# A nanobody against ferredoxin, mutation by mutation

An asparagine on one strand of the target, a ferredoxin from Pseudomonadota, lies where the starting nanobody's framework meets two of its binding loops, CDR1 and CDR3.

Target: MPRGCKCKGHIMISVTFITNDNKVLQGPENSNLLRISLRGQGGIPFKCGGGLCGTCKCRIEQGQEHVDAVKPKERKHLSDEQIDQGYRMACQTFVNGDVSVSW

Starting nanobody: EVQLLESGGGEVQPGGSLRLSCAASGFTIGDYQMSWYRQAPGKQREWVSTILTTGNIVYAESVKGRFTISRDNAKNTLYLQMSSLRAEDTAVYYCAALRILGGRSLVFKYWGQGTLVTVKP

Modelled complex:
């Protein structure tokens, strides 16, 4: 049997960091937003990375349908109005399509 | 060749108004995310406002309520109407364009050369 490498074409998603000069970073589907930002110097503010401090607040300006659901931890830092406006904690947000974020 | 040419900068008193223009050539601005950024002497470049490809408009908190971004697709021109100007608005203002071609991950990113706005103290 040949080496059975099933090379899947991974769809790369793009994150545009509007606040940081429209910097565009890429990652595979289901990438953590804060980790993309940290790996590529995207610029989202952070202190803890674990959702406890509220520092990684950002707004999903485009592509809200491409992020996962809001987590209970996020509601400690985000009001219902902010969530409706597209605010998320980047450390708790996973991205499965192109998004644009500001902070 | 792609070009973004800003104009409309100048000196203004506090509380005054200016309208900046950014004439684009080599591409159609309606296909691009169009933004204004600014850089004061000795500071990092700062985001001001963006019109997203959806048409949605977003502003940095520091300019919200005072600045209005708009575009005229027929003239291929982006605008920034600035009012209630303050000393901290003194900066070189840059026009920027971004387009990402979806499943190809191709990124087209362009910057103008800037236009100076000075708000006299």
């Amino acid at each position: 049997m040949p080496r059975g490498c099933k090379c899947k074409g991974h769809i790369m998603i793009s994150v545009t960091f509007i606040t940081n000069d429209n910097k565009v970073l890429q990652g595979p589907e289901n990438s953590n937003l804060l980790r993309i930002s940290l790996r590529g110097q995207g610029g989202i503010p952070f202190k803890c990375g674990g959702g406890l401090c509220g520092t990684c607040k950002c707004r999903i300006e485009q592509g809200q349908e491409h992020v996962d659901a809001v987590k209970p931890k996020e509601r400690k830092h985000l009001s219902d109005e902010q969530i409706d406006q597209g605010y998320r904690m980047a450390c708790q947000t996973f991205v499965n399509g192109d998004v644009s974020v500001s902070w | 060749e792609v070009q973004l040419l800003e104009s409309g900068g100048g000196e203004v008193q506090p509380g005054g108004s200016l309208r900046l223009s950014c004439a684009a050539s080599g591409f159609t601005i309606g296909d691009y995310q169009m933004s204004w950024y600014r850089q004061a002497p000795g500071k990092q470049r700062e985001w001001v406002s963006t019109i997203l490809t959806t048409g949605n408009i977003v502003y940095a908190e520091s300019v919200k309520g005072r600045f209005t971004i708009s575009r005229d697709n027929a003239k291929n021109t982006l605008y920034l109407q600035m009012s209630s100007l303050r000393a901290e608005d003194t900066a070189v203002y840059y026009c920027a364009a971004l387009r990402i071609l979806g499943g190809r991950s191709l990124v087209f990113k362009y910057w103008g050369q800037g236009t100076l706005v000075t708000v006299k103290p």

All structures here are models, and every effect on binding comes from a calculation on the interface, not from a measurement. Numbering is sequential along each chain, with no antibody scheme. Each step mutates the template, meaning the best nanobody so far, and residues belong to the nanobody unless marked as the target's.

## CDR1 and CDR2

Q: In step 1, what does Q33H do to the CDR1 glutamine that hydrogen-bonds to that asparagine, target N22?

A: The variant is predicted to bind far worse and cannot be placed reliably on the target. A rigid ring probably cannot reproduce the reach of glutamine's amide.

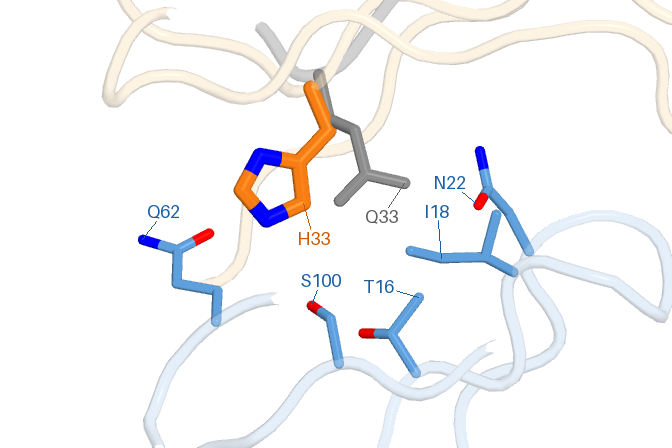
Q33H near target N22 and S100, with the old side chain gray, the new one orange and target residues blue. Here and below, any dashes link polar atoms that lie close in one sampled model; some don't hold up in repeat predictions, and the text doesn't count them.

Q: Step 2 combines V58D in CDR2 with S105G in CDR3. V58 rests against target E61, while S105 grazes target M12, S14 and Q26. What follows?

A: Predicted binding is much worse, with no dependable pose. Aspartate may repel target E61, though the two mutations are not separated.

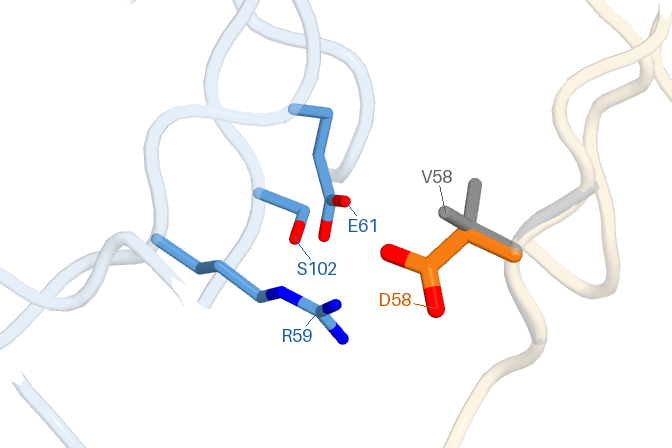
V58D beside target R59, E61 and S102.

Q: Step 3 makes T54N in CDR2, where threonine leans on target Q62. How does asparagine compare?

A: It is predicted to bind far better, and T54N enters the template. N54 keeps the packing, hydrogen-bonds to the backbone of target E61 and uses its own backbone to bond to target Q62. T53 gains a backbone bond to target Q62 too, and K64 no longer sits near the like charge of target R59. The longer polar side chain seems to seat the whole loop more favorably.

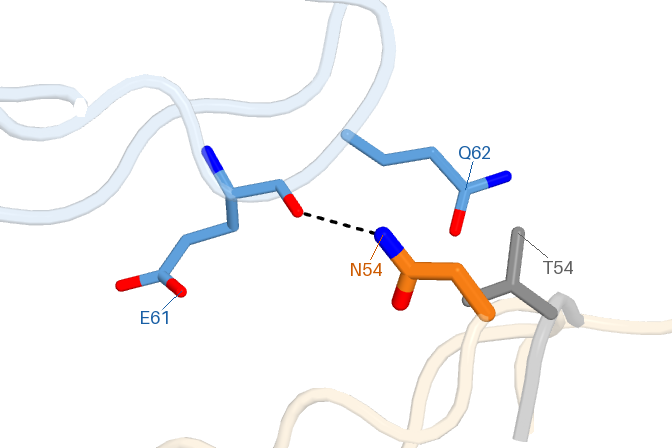
T54N with target E61 and Q62.

## CDR3 and the central strands

Q: Step 4 tries G102S at a CDR3 glycine that only brushes target D98. Does a side chain matter here?

A: Predicted binding is essentially unchanged, so the template keeps glycine. Serine makes the same faint contact and apparently adds nothing.

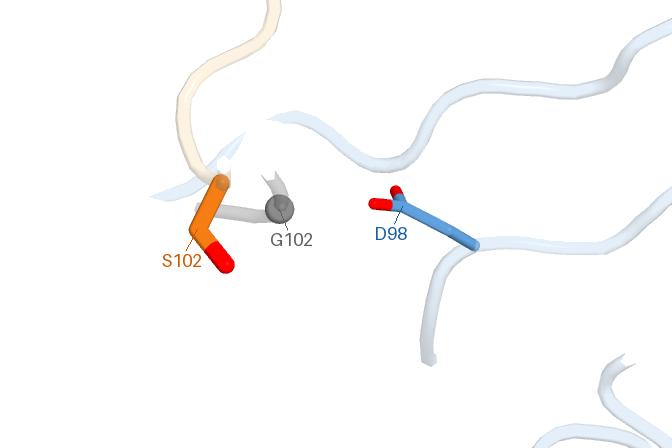
G102S next to target D98.

Q: Step 5 pairs T50F with I100Y. T50 in CDR2 hydrogen-bonds to target N22, and I100 in CDR3 lies against target S14 and V24. What do two aromatics do?

A: The pair is predicted to bind far worse, and no convincing complex emerges. Phenylalanine lacks the bonding hydroxyl, and either ring might crowd the interface.

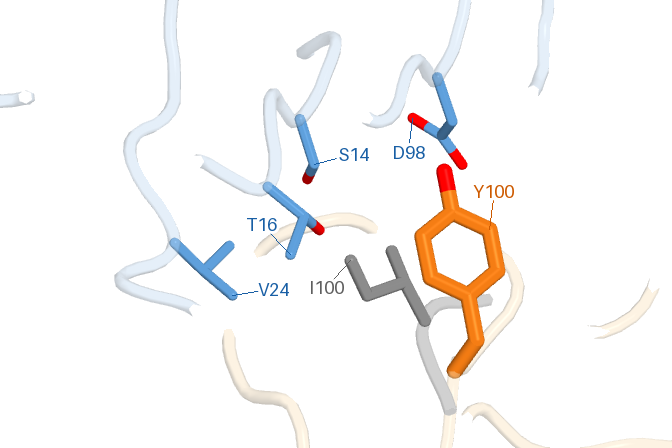
I100Y among target S14, T16, V24 and D98.

## Around target I18, E61 and Q62

Q: V58 now contacts target I18, E61 and S102. Step 6, V58T, trades one of its methyl groups for a hydroxyl. What is the effect?

A: The design is predicted to bind worse. T58 hydrogen-bonds to target E61 but loses target I18 and S102. Although Q33 picks up target I18, N54 lets go of target Q62. The new bond apparently does not repay the lost contacts.

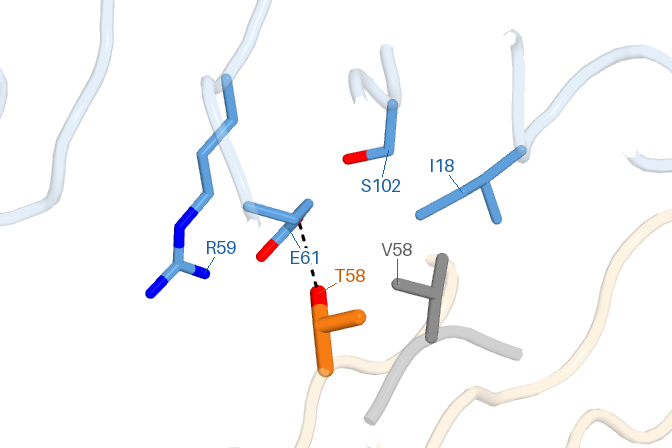
V58T with target I18, E61 and S102.

Q: Step 7 applies Q33I to the glutamine bonded to target N22. How does a hydrophobic residue fare?

A: Modelled binding is far worse. I33 merely skims target Q62 and cannot make the side-chain bond to target N22. Together with Q33H, this suggests that both polarity and reach count.

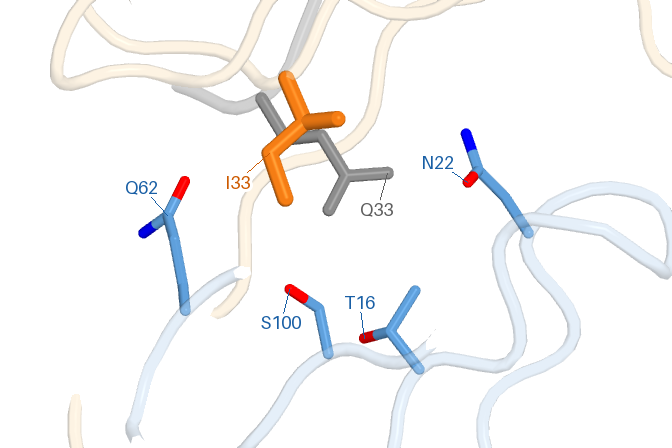
Q33I near target N22, Q62 and S100.

Q: L52 in CDR2 nestles against target I18, E61 and Q62. What happens with L52M in step 8?

A: This conservative change is predicted to bind much worse and leaves the pose uncertain. Leucine's branched shape may matter as much as its hydrophobicity.

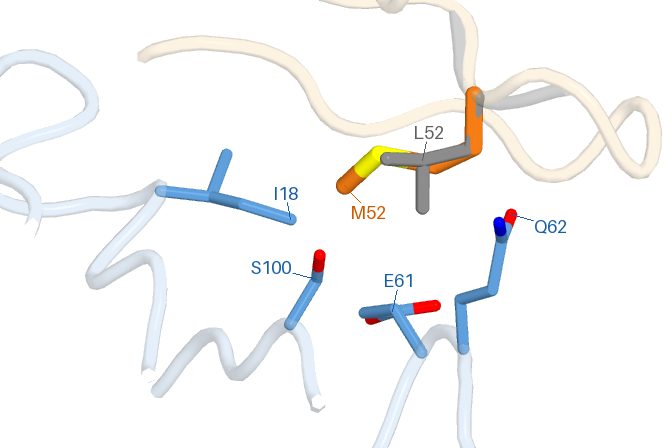
L52M beside target I18, E61 and Q62.

## CDR3 near target V24

Q: Step 9 joins L98T and S105L. L98 sits against target V24, and S105 lightly touches target M12 and Q26. What results?

A: The prediction is far worse binding, without a trustworthy pose. Threonine may be too short to cover target V24, but this step alone cannot divide the blame.

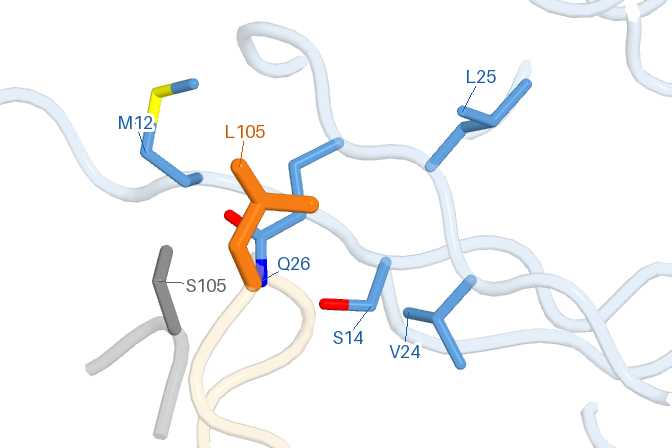
S105L near target M12, V24 and Q26.

## The CDR2 face

Q: Step 10, V58Y, puts a ring where valine meets target I18, E61 and S102. How does it do?

A: It is predicted to bind far worse, and the nanobody finds no clear placement. Tyrosine is probably too bulky for the space.

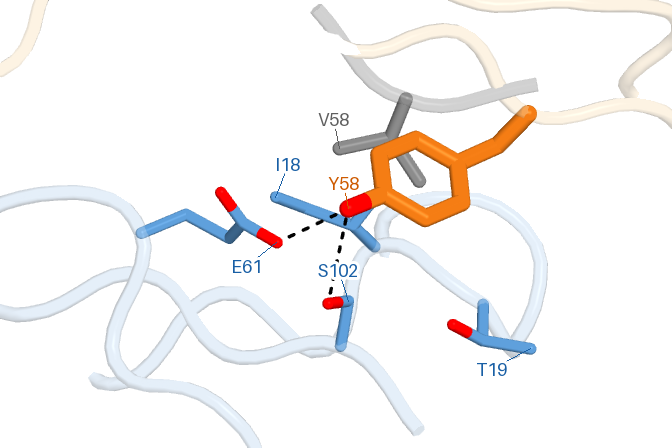
V58Y among target I18, T19, E61 and S102.

Q: Step 11 offers the same three target residues a flexible chain through V58M. What changes?

A: Computed binding is far worse than the template's. M58 touches target I18 and E61 but not S102. L52 loses target E61, T53 loses its bonds to target Q62, and K64 again approaches target R59. The extra length seems to displace CDR2.

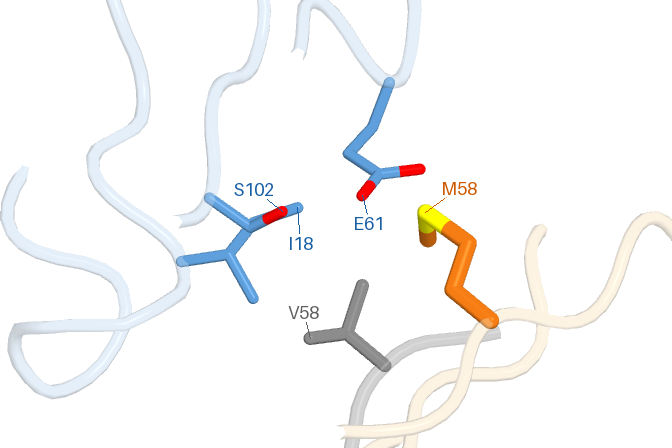
V58M with target I18, E61 and S102.

Q: T53 hydrogen-bonds to target Q62 through both side chain and backbone. What does step 12, T53R, bring?

A: The variant is expected to bind much worse, with no settled pose. Arginine presumably cannot mimic a hydroxyl held close to the backbone.

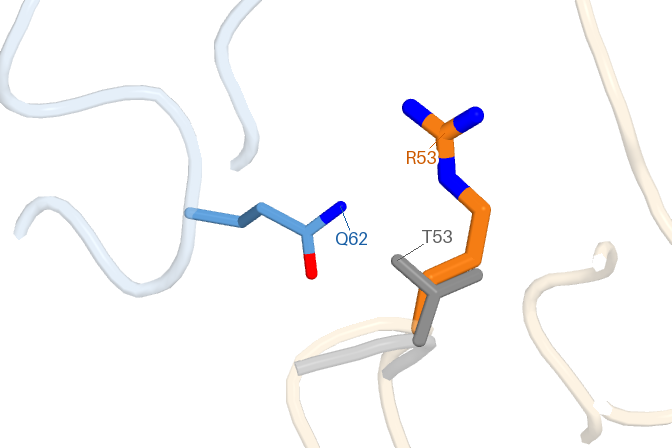
T53R next to target Q62.

## CDR3 near target M12

Q: Step 13 makes S105L alone, at the serine that grazes target M12 and Q26. What is the result?

A: It is predicted to bind worse. Leucine finds no lasting partner, I100 loses target S14, and N54 loses its backbone bond to target Q62. The local contacts do not explain these shifts. The drop is smaller than in step 9, suggesting that L98T contributes there.

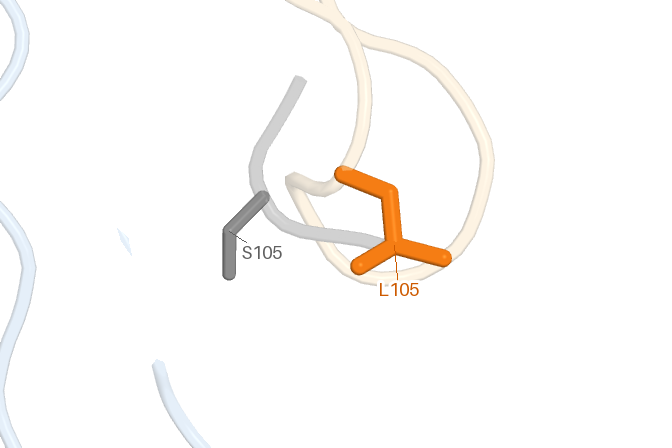
A close-up of S105L.

Q: Step 14 combines I100T and G103R. I100 rests on target S14 and V24, while G103 is at the fringe of target M12 and D98. How does the pair fare?

A: The design is predicted to bind better, and both mutations join the template. T100 preserves the packing and adds a hydrogen bond to target D98. R103 lies against target I11 and bonds backbone to backbone with target M12. Either may help, though arginine's new contacts include no salt bridge.

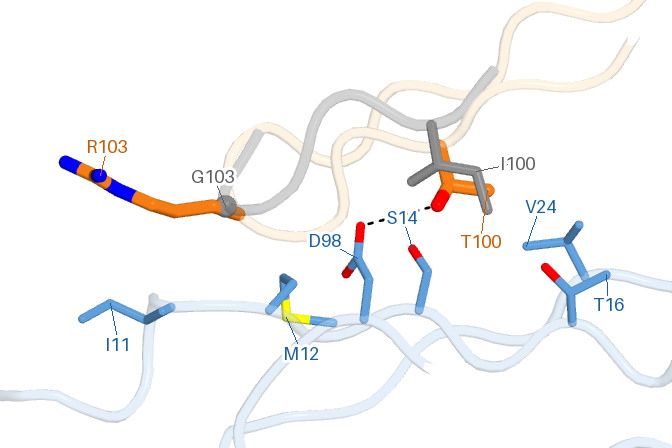
I100T and G103R with target I11, M12, S14, V24 and D98.

## Across CDR2 and CDR3

Q: Step 15 makes L52K and G102N. L52 contacts target I18, E61 and Q62, and the backbone of G102 now bonds to target D98. What happens?

A: Binding is predicted to be far worse, and no reliable complex forms in the model. Lysine's charge may suit target I18 poorly despite the nearby glutamate, or asparagine may distort CDR3.

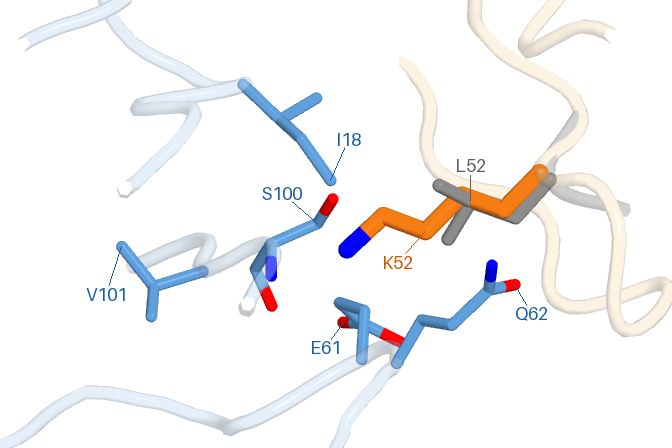
L52K beside target I18, E61 and Q62.

Q: Step 16 tries V58Y on the current template, where valine still meets target I18, E61 and S102. How does it fare alongside the altered CDR3?

A: Again it is predicted to bind far worse, with an unresolved pose. Changes in CDR3 apparently make no room for a ring here.

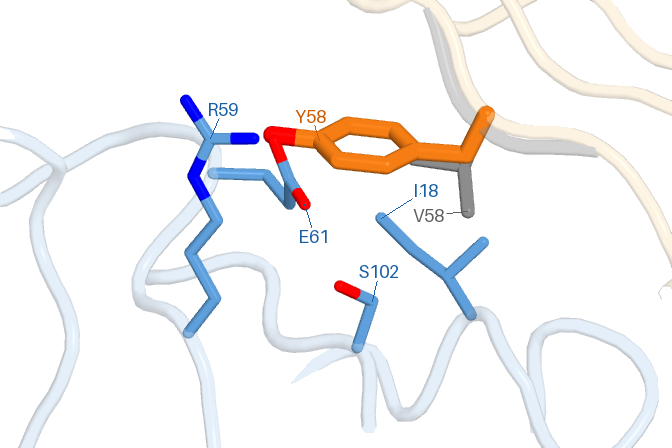
V58Y near target I18, R59, E61 and S102.

Q: Step 17, L98R, replaces the leucine covering target V24. What does arginine do?

A: The model has it binding much worse. R98 contacts target N22 and V24 and bonds to the backbone of the former. However, Q33 loses a bond to target S100, and T53 and N54 lose their backbone bonds to target Q62. Accommodating arginine probably shifts the other loops.

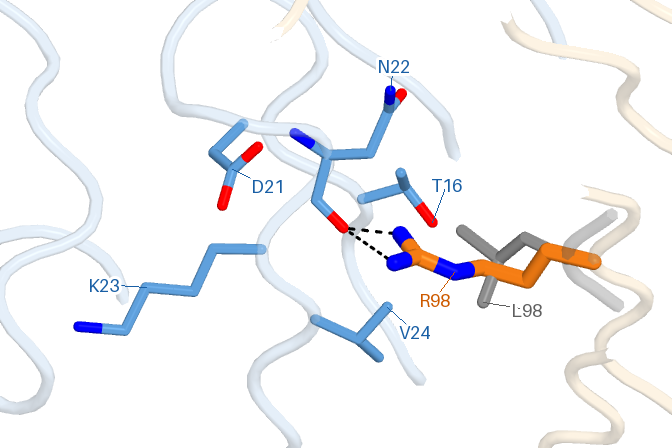
L98R among target D21, N22 and V24.

Q: Step 18 introduces L52Y and T100Y. L52 lies against target I18, E61 and Q62, while T100 touches target S14 and V24 and bonds to target D98. What follows?

A: Far worse binding is predicted, with no credible pose. Either ring could overfill its site, as may also happen at position 100 in step 5.

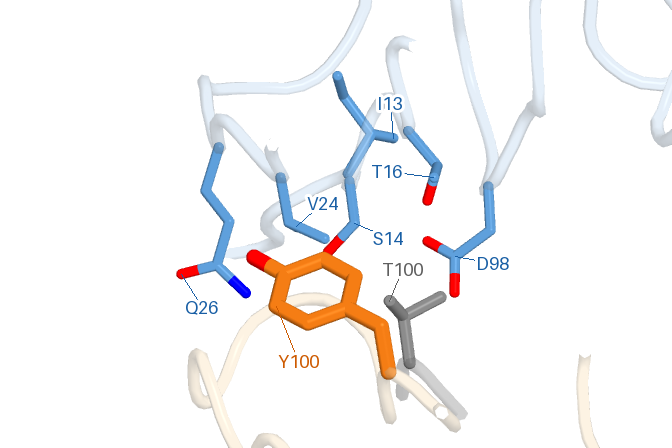
T100Y near target S14, V24 and D98.

Q: Step 19 couples L52K, at the leucine on target I18, E61 and Q62, with S105H, at the serine skimming target M12 and Q26. What is the effect?

A: The pair is predicted to bind far worse and cannot be positioned with confidence. Every variant lacking L52 fares this way, which points toward the lysine, but S105H may contribute.

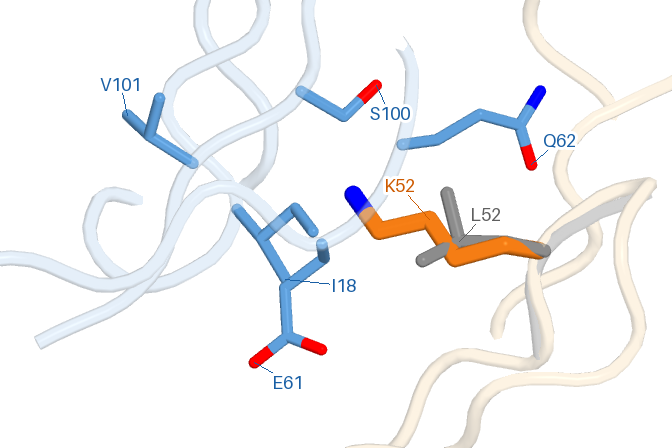
L52K with target I18, E61, Q62 and S100.

## The whole interface

The best design is the template from step 14, carrying T54N, I100T and G103R. It is predicted to bind far better than the start, with a confidently modelled interface.

Final nanobody: EVQLLESGGGEVQPGGSLRLSCAASGFTIGDYQMSWYRQAPGKQREWVSTILTNGNIVYAESVKGRFTISRDNAKNTLYLQMSSLRAEDTAVYYCAALRTLGRRSLVFKYWGQGTLVTVKP

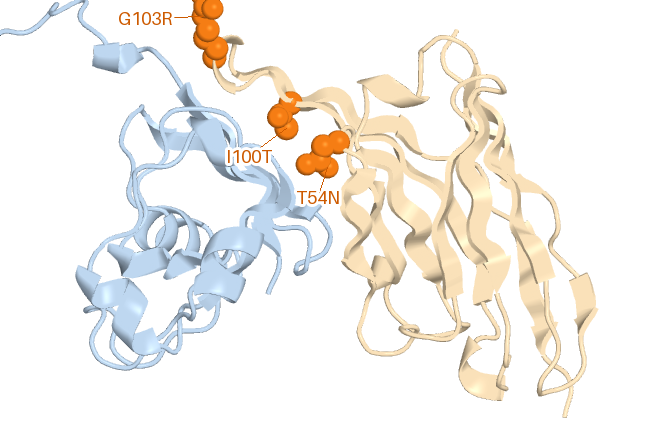
The final complex, with the target pale blue, the nanobody pale orange and side chains that differ from the start as orange spheres.

The predictions favor polar partners around target N22: glutamine at 33 and the hydroxyls of S35, Y37 and T50, with framework W47 covering target I18, T19 and D21 nearby. Of these, only Q33 is tested alone. At target E61 and Q62, they favor compact hydrogen-bonding residues, T53 and N54, flanked by the branched hydrophobes L52 and V58 against target I18.

In CDR3, the favored combination has L98 on target V24, a small polar T100 reaching target D98, and R103 along target I11 and M12. Position 102 accepts glycine or serine, and 105 is best left as serine.

The models argue against aromatic or charged replacements at the close-fitting positions 52, 58 and 100, against methionine at 52 or 58, and against arginine at 53 or 98. They also disfavor a new local hydrogen bond that comes at the cost of CDR2's hold on target Q62.